# Shaping a minibinder for a bacterial prolyl isomerase

An isoleucine on one strand of the target, a bacterial peptidyl-prolyl cis-trans isomerase, does double duty: its side chain meets a helix of the starting minibinder while its backbone hydrogen-bonds to a binder loop. All structures and outcomes here are computed predictions, not measurements, and real binding may differ.

Target: MKAAGLPEIQKGSEVTFHYQLTVDSKLVDSSPAGSPLTYVQGSGQMIPGLEEQMKGLKKGSKKKFSVPPEKGYGPVNPQAFQNVPLKSFRKAKGLKVGTIVSGKFSGSPIQARVIAIEDKNVTLDLNHPLAGKTLQFDVEVLKVAPPQWPGRHTVK

Starting binder: SIEEMLEFMKRLRRAALAGDLEEFKKVMKEEEDKGNFVEFGAVESDEEAFKLWQELAEKYKIPFQ

The predicted pose of the binder on its target:
Amino acid sequence: MKAAGLPEIQKGSEVTFHYQLTVDSKLVDSSPAGSPLTYVQGSGQMIPGLEEQMKGLKKGSKKKFSVPPEKGYGPVNPQAFQNVPLKSFRKAKGLKVGTIVSGKFSGSPIQARVIAIEDKNVTLDLNHPLAGKTLQFDVEVLKVAPPQWPGRHTVK
Amino acid sequence: SIEEMLEFMKRLRRAALAGDLEEFKKVMKEEEDKGNFVEFGAVESDEEAFKLWQELAEKYKIPFQ
């Protein structure tokens, strides 16, 4: 009997879904038509608030929900603002507030956003771009499949 | 805008995870020319930048695909 109907999303499920993400009343991200997102429930691939809301959903489920920063990309960390010399940039042409920078800082890979440019210094924000933001999701589950063993990362 | 930043980051992340250095270089060059992306620090080559971005992509959580 298909008594439970379609399989529910649970730890180990391989899930394919579409989403729209709105922040501050603006659509900031979405899965394109024909290019849904695939992940494994419980793998840590997704932000915790999104994964929590997906649990128990089935193929065909549609759900709207909010994810607060603490369950999304975290609060803004004030210690993640760094002031660096302008000469640290290989090419400074076109550098402006909002520019994404990446590279090595103290031997570690970093990604940051330029938030201020001064005469000889640039202030970088190493926070995730969505840190501190409440995330408004609209999701539609397209497929729920049992885990493929051994528990590999999500196939691209 | 934040939308444009996220889309740029998604394109680079997709190229990095696919191992597609040529697409990565193309996207990076396009955005560098617009002032949306700049390499920072002592990154020696496009290949090094690619590996650093691959490492960063593994740290970013979905939905950035």

Each step makes swaps in the parent sequence, the best binder so far. Residues belong to the binder unless marked as the target's.

## Ile2 to Met, Glu44 to Asp

Q: What do these conservative swaps do?

A: The modelled interface deteriorates. Ile2, in the first helix, only grazes target Pro129 and Leu130, as loop residue Glu44 does target Arg90. The variant cannot be placed reliably, leaving the cause unclear.

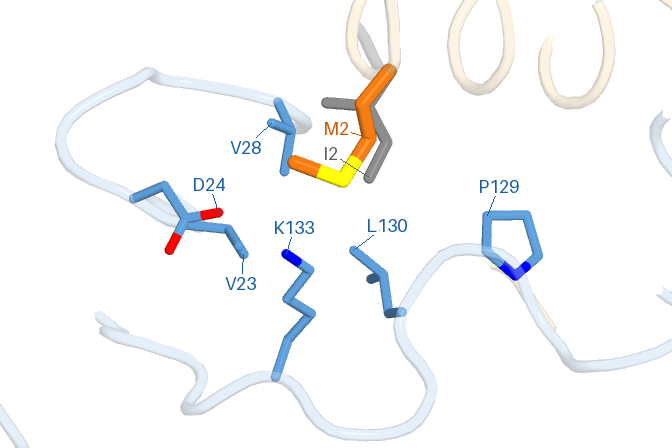
Ile2 to Met near target Val28, Pro129 and Leu130, with the old side chain gray, the new orange and target residues blue. Only one of the repeated predictions is pictured each time, with dashes for its possible hydrogen bonds; only those that persist from model to model count as bonds in the text.

## Ile2 to Leu, Ile62 to Leu

Q: Does moving a side-chain branch matter?

A: The modelled interface improves, and both swaps enter the parent sequence. Leu2 reaches target Val23 and Val28. In the tail, Leu62 keeps target Met46, adds target Leu37 and Gln45, and pairs its backbone with target Gln45 and Ile47. Leucine's shape may fit better at either position.

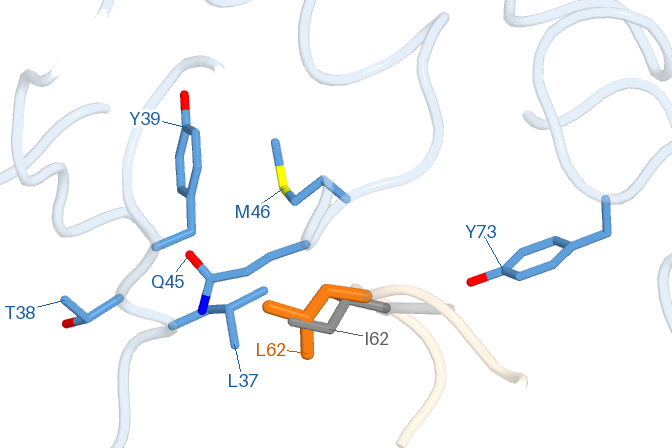
Ile62 to Leu beside target Leu37, Gln45 and Met46.

## Lys10 to Leu

Q: Can a hydrophobic residue replace this first-helix charge?

A: The modelled interface deteriorates. Leu10 rests against target Val28 and Asp29 but loses lysine's salt bridge to the latter, while Leu2 and Glu3 lose packing. The charge pair probably helps position the helix.

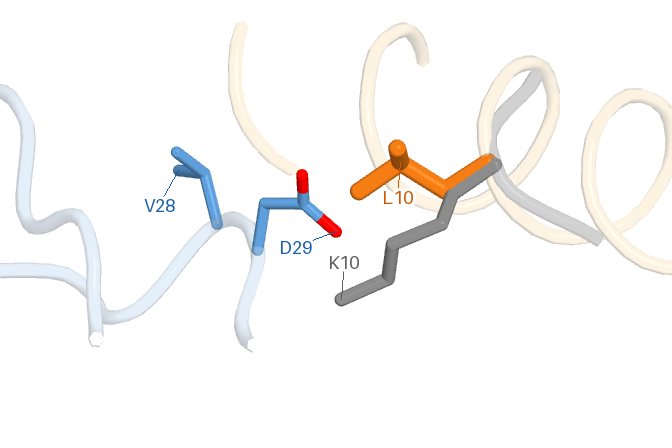
Lys10 to Leu near target Val28 and Asp29, with the old binder overlaid on the new pose.

## Glu39 to Ala

Q: What follows from trimming this strand residue?

A: It makes the modelled interface deteriorate. Both side chains merely brush target Phe89, Arg90 and Ser102, so local contacts offer no explanation. Farther away, Leu62 leaves target Leu37, and Pro63 loses its backbone hydrogen bond to target Tyr19.

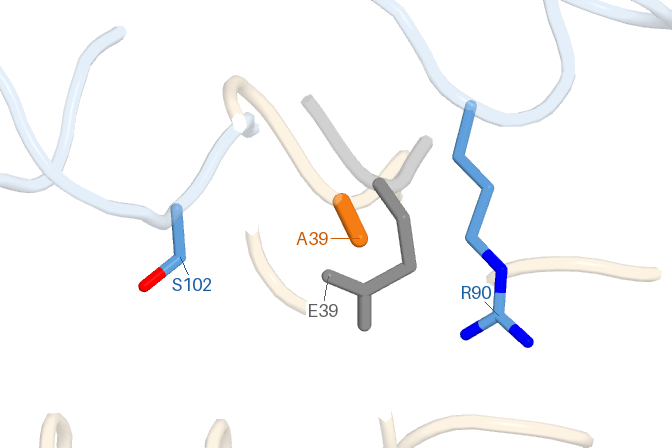
Glu39 to Ala beside target Arg90 and Ser102.

## Leu2 to Tyr, Pro63 to Gly

Q: What if both ends change together?

A: The modelled interface deteriorates sharply, with no dependable placement. In the parent sequence, Leu2 meets target Val23 and Val28, and Pro63 nestles among target Tyr19, Ile47, Leu50 and Phe137. Tyrosine may be too bulky, or glycine may sacrifice proline's packing and rigidity.

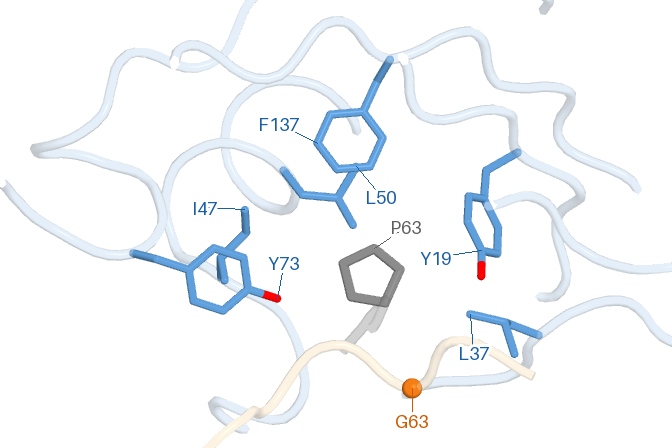
Pro63 to Gly among target Tyr19, Ile47, Leu50 and Phe137.

## Glu3 to Leu, Glu44 to Arg

Q: How does replacing these acids play out?

A: The modelled interface is essentially unchanged, so the parent sequence stays. Leu3 touches target Val28 just as glutamate does, and Arg44 finds no lasting partner. Leu2's packing and Pro63's hydrogen bond disappear without evident net cost.

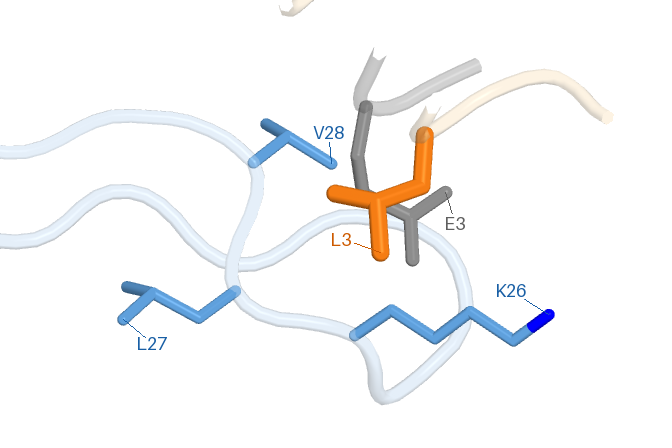
Glu3 to Leu near target Lys26, Leu27 and Val28.

## Lys34 to Asp, Leu62 to Met

Q: What comes of a second-helix charge reversal plus a tail methionine?

A: Together they make the modelled interface deteriorate. Met62 retains leucine's contacts and adds target Tyr39, but Asp34 loses a faint contact with target Lys96. Leu2 also leaves target Val28, and Tyr60 no longer bonds to target Gln111. Neither swap can be singled out.

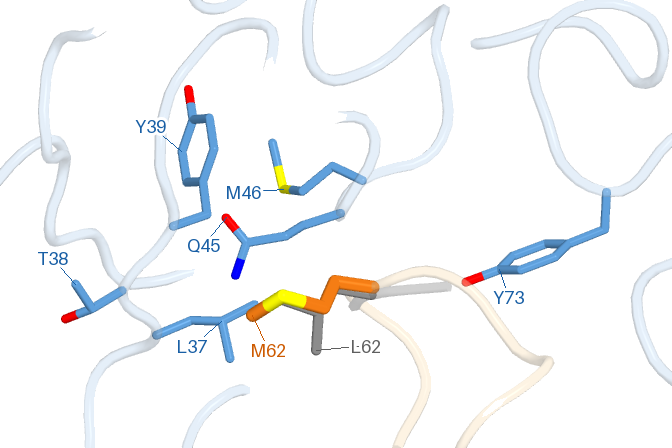
Leu62 to Met beside target Leu37, Tyr39 and Met46.

## Leu6 to Lys, Glu44 to Gln, Lys61 to Gly

Q: How does redistributing charge fare?

A: The modelled interface deteriorates greatly, and the binder's position becomes uncertain. Lys6 puts charge where leucine meets hydrophobic target Val28, Pro129 and Leu130, while Gly61 removes a side chain lying along target Met46 and Ile47. Either could hurt; Glu44 has little contact to lose.

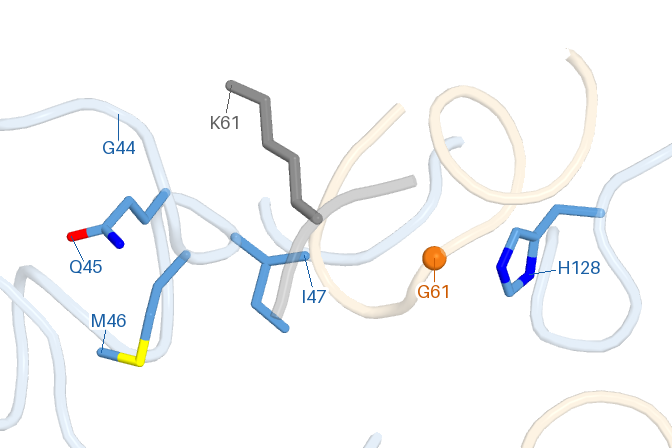
Lys61 to Gly near target Met46 and Ile47, overlaid on the earlier pose.

## Leu6 to Pro, Asn36 to Phe, Ala42 to Leu

Q: What about a helix proline with larger loop residues?

A: The modelled interface deteriorates, leaving no trustworthy arrangement. Proline may distort the first helix and forfeit Leu6's packing. The other swaps could contribute, although Asn36 holds target Ile100 only through its backbone and Ala42 has no steady partner.

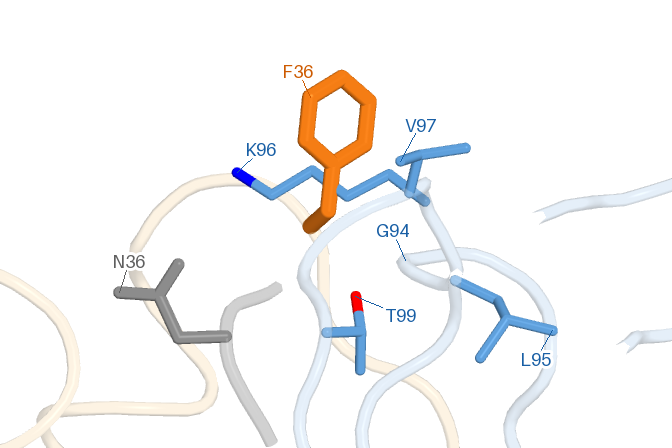
Asn36 to Phe near target Lys96 and Thr99, overlaid on the earlier pose.

## Met9 to Glu, Asn36 to Phe

Q: And if that phenylalanine accompanies a first-helix acid?

A: Again the modelled interface deteriorates, and placement is unreliable. Met9 lies against target Ile100, Gln111 and Pro129, a largely nonpolar patch that probably disfavors charge. Phe36 may also be responsible.

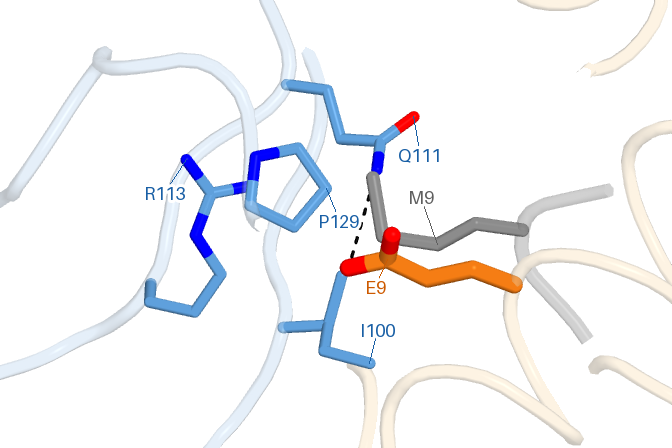
Met9 to Glu among target Ile100, Gln111, Arg113 and Pro129.

## Leu6 to Ser, Lys34 to Arg, Asn36 to Thr

Q: Do these polar side chains suit the site?

A: With them, the modelled interface deteriorates. Arg34 and Thr36 preserve their predecessors' contacts, but Ser6 only skims target Val28 and Asp29. Lost leucine packing is a plausible cause, though Met5, Tyr60 and Pro63 also shed contacts.

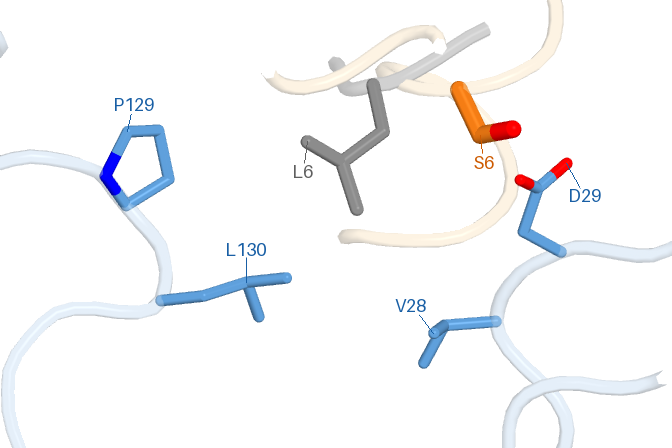
Leu6 to Ser near target Val28, Pro129 and Leu130.

## Val38 to Ala, Tyr60 to Glu

Q: What do a smaller strand residue and a tail acid bring?

A: The modelled interface improves, and both carry forward. Ala38 gives up packing with target Phe89, Leu95 and Thr99 but keeps backbone bonds to target Ile100 and Ser102. Glu60 hydrogen-bonds to target His128, replacing tyrosine's packing there and its bond to target Gln111. Either the new polar pairing or reduced bulk might help.

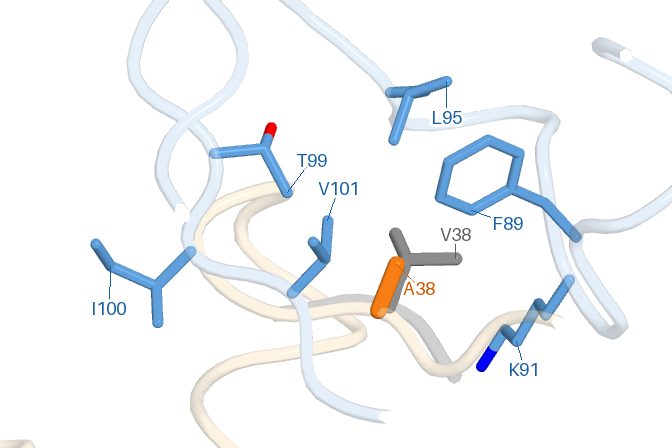
Val38 to Ala near target Phe89, Leu95 and Thr99.

## Glu44 to Asp, Leu52 to Val

Q: What happens when each side chain loses a carbon?

A: The modelled interface improves, giving a new parent sequence. Asp44 gains a backbone hydrogen bond to target Arg90. In the third helix, Val52 keeps target Gly103 and Pro109 and adds target Lys104, while Leu2 reaches target Leu130. Shorter side chains may permit closer seating, although Asp44 also features in the unsuccessful first step.

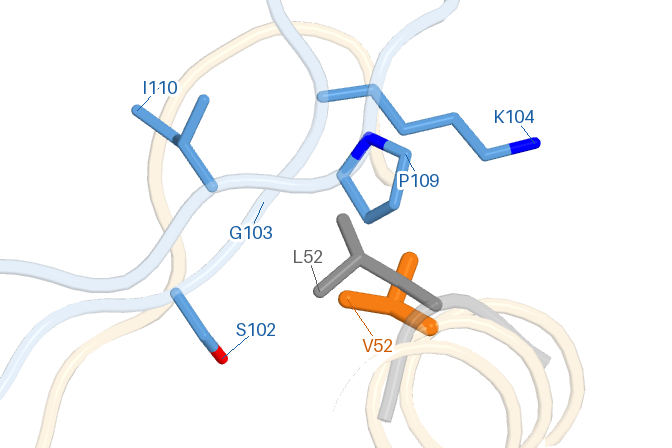
Leu52 to Val beside target Gly103, Lys104 and Pro109.

## Phe40 to Thr

Q: Can a small polar residue replace this loop's aromatic ring?

A: Yes, the modelled interface improves, and Thr40 is kept. It relinquishes target Val84 and Ile110, retains target Phe89 and Val101, adds target Phe105, and hydrogen-bonds to target Ser88. Its backbone still pairs with target Ser102, and Asp46 gains a salt bridge to target Arg90. Threonine's hydroxyl and methyl seem to suit this partly polar pocket.

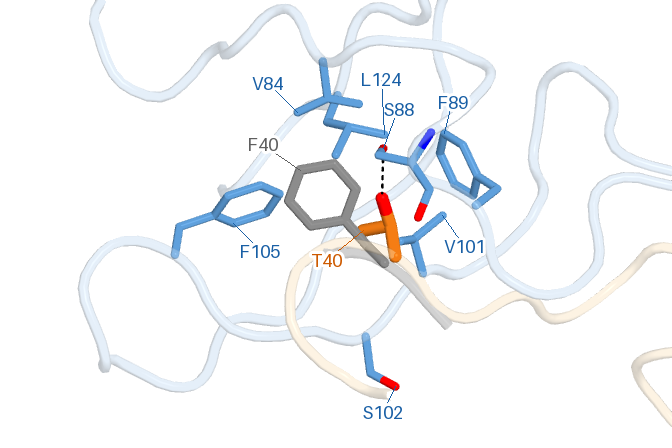
Phe40 to Thr among target Ser88, Phe89, Val101 and Phe105.

## Phe37 to Val, Glu39 to Tyr, Ala42 to Gly

Q: What if the strand's aromatic ring moves and the loop gains a glycine?

A: All three join the parent sequence, because the modelled interface improves. Tyr39 lies against target Arg90 and Lys91, keeping the backbone bond to that arginine while Asp44 takes over the salt bridge. Val37 loses packing with target Ile100 and Ser102, and Gly42 loses a backbone bond to target Lys104. A ring against long basic side chains may outweigh those losses, but no swap is tested alone.

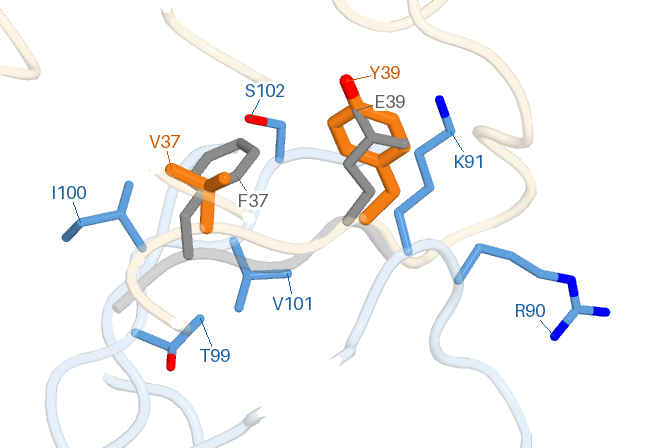
Glu39 to Tyr and Phe37 to Val near target Arg90, Lys91 and Ile100.

## Gly35 to Tyr, Thr40 to Leu

Q: How do larger residues flanking the strand fare?

A: The modelled interface deteriorates severely. Tyr35 engages target Ile100 instead of bonding to target Thr99, and Met9 loses that isoleucine. Leu40 keeps its packing but lacks the hydrogen bond to target Ser88. Glu32 and Lys34 lose contacts too. Despite gains elsewhere, crowding or the missing hydroxyl may be costly.

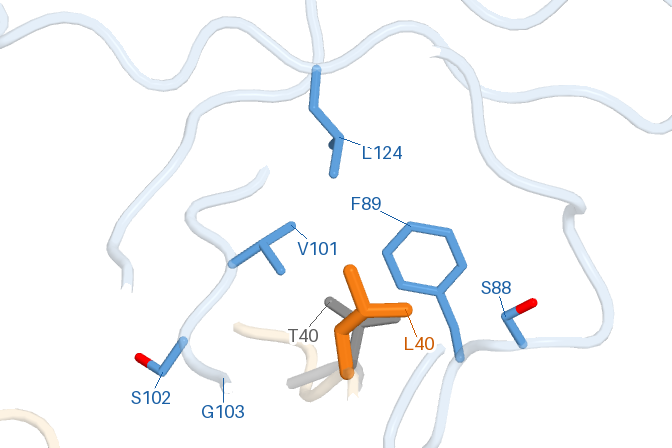
Thr40 to Leu among target Ser88, Phe89 and Val101.

## What this target wants

The best design comes from the step introducing Val37, Tyr39 and Gly42, and also carries Leu2, Ala38, Thr40, Asp44, Val52, Glu60 and Leu62. Its modelled interface improves greatly over the start and is confidently predicted.

Final binder: SLEEMLEFMKRLRRAALAGDLEEFKKVMKEEEDKGNVAYTGGVDSDEEAFKVWQELAEKEKLPFQ

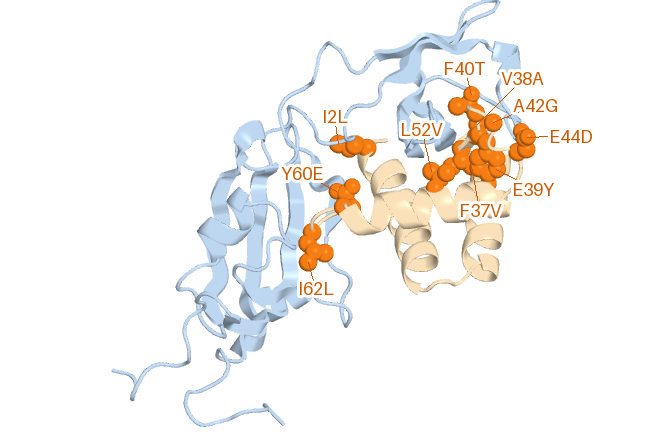
The final complex, with the target pale blue, the binder pale orange and changed side chains as orange spheres.

The predictions favor a nonpolar first-helix face, with Leu2, Met5, Leu6, Phe8 and Met9 covering target Val28, Ile100, Pro129 and Leu130, and positive Lys10 pairing with target Asp29.

Around the strand, they favor backbone pairing with target Arg90, Ile100 and Ser102, and threonine at binder position 40 to bond with target Ser88. Small Ala38, aromatic Tyr39 and acidic Asp44 also fit, though their support comes from combined swaps.

Farther along, they favor nonpolar Val52 and Leu56 against target Pro109, polar Glu60 at target His128, Leu62 beside target Met46, and Pro63 in the hydrophobic pocket around target Tyr19 and Phe137.

The predictions disfavor Leu10 and Ala39 individually. On less direct evidence, they also argue against polar residues or proline at binder position 6, an acid at 9, aromatic bulk at 2, 35 or 36, and glycine at 61 or 63.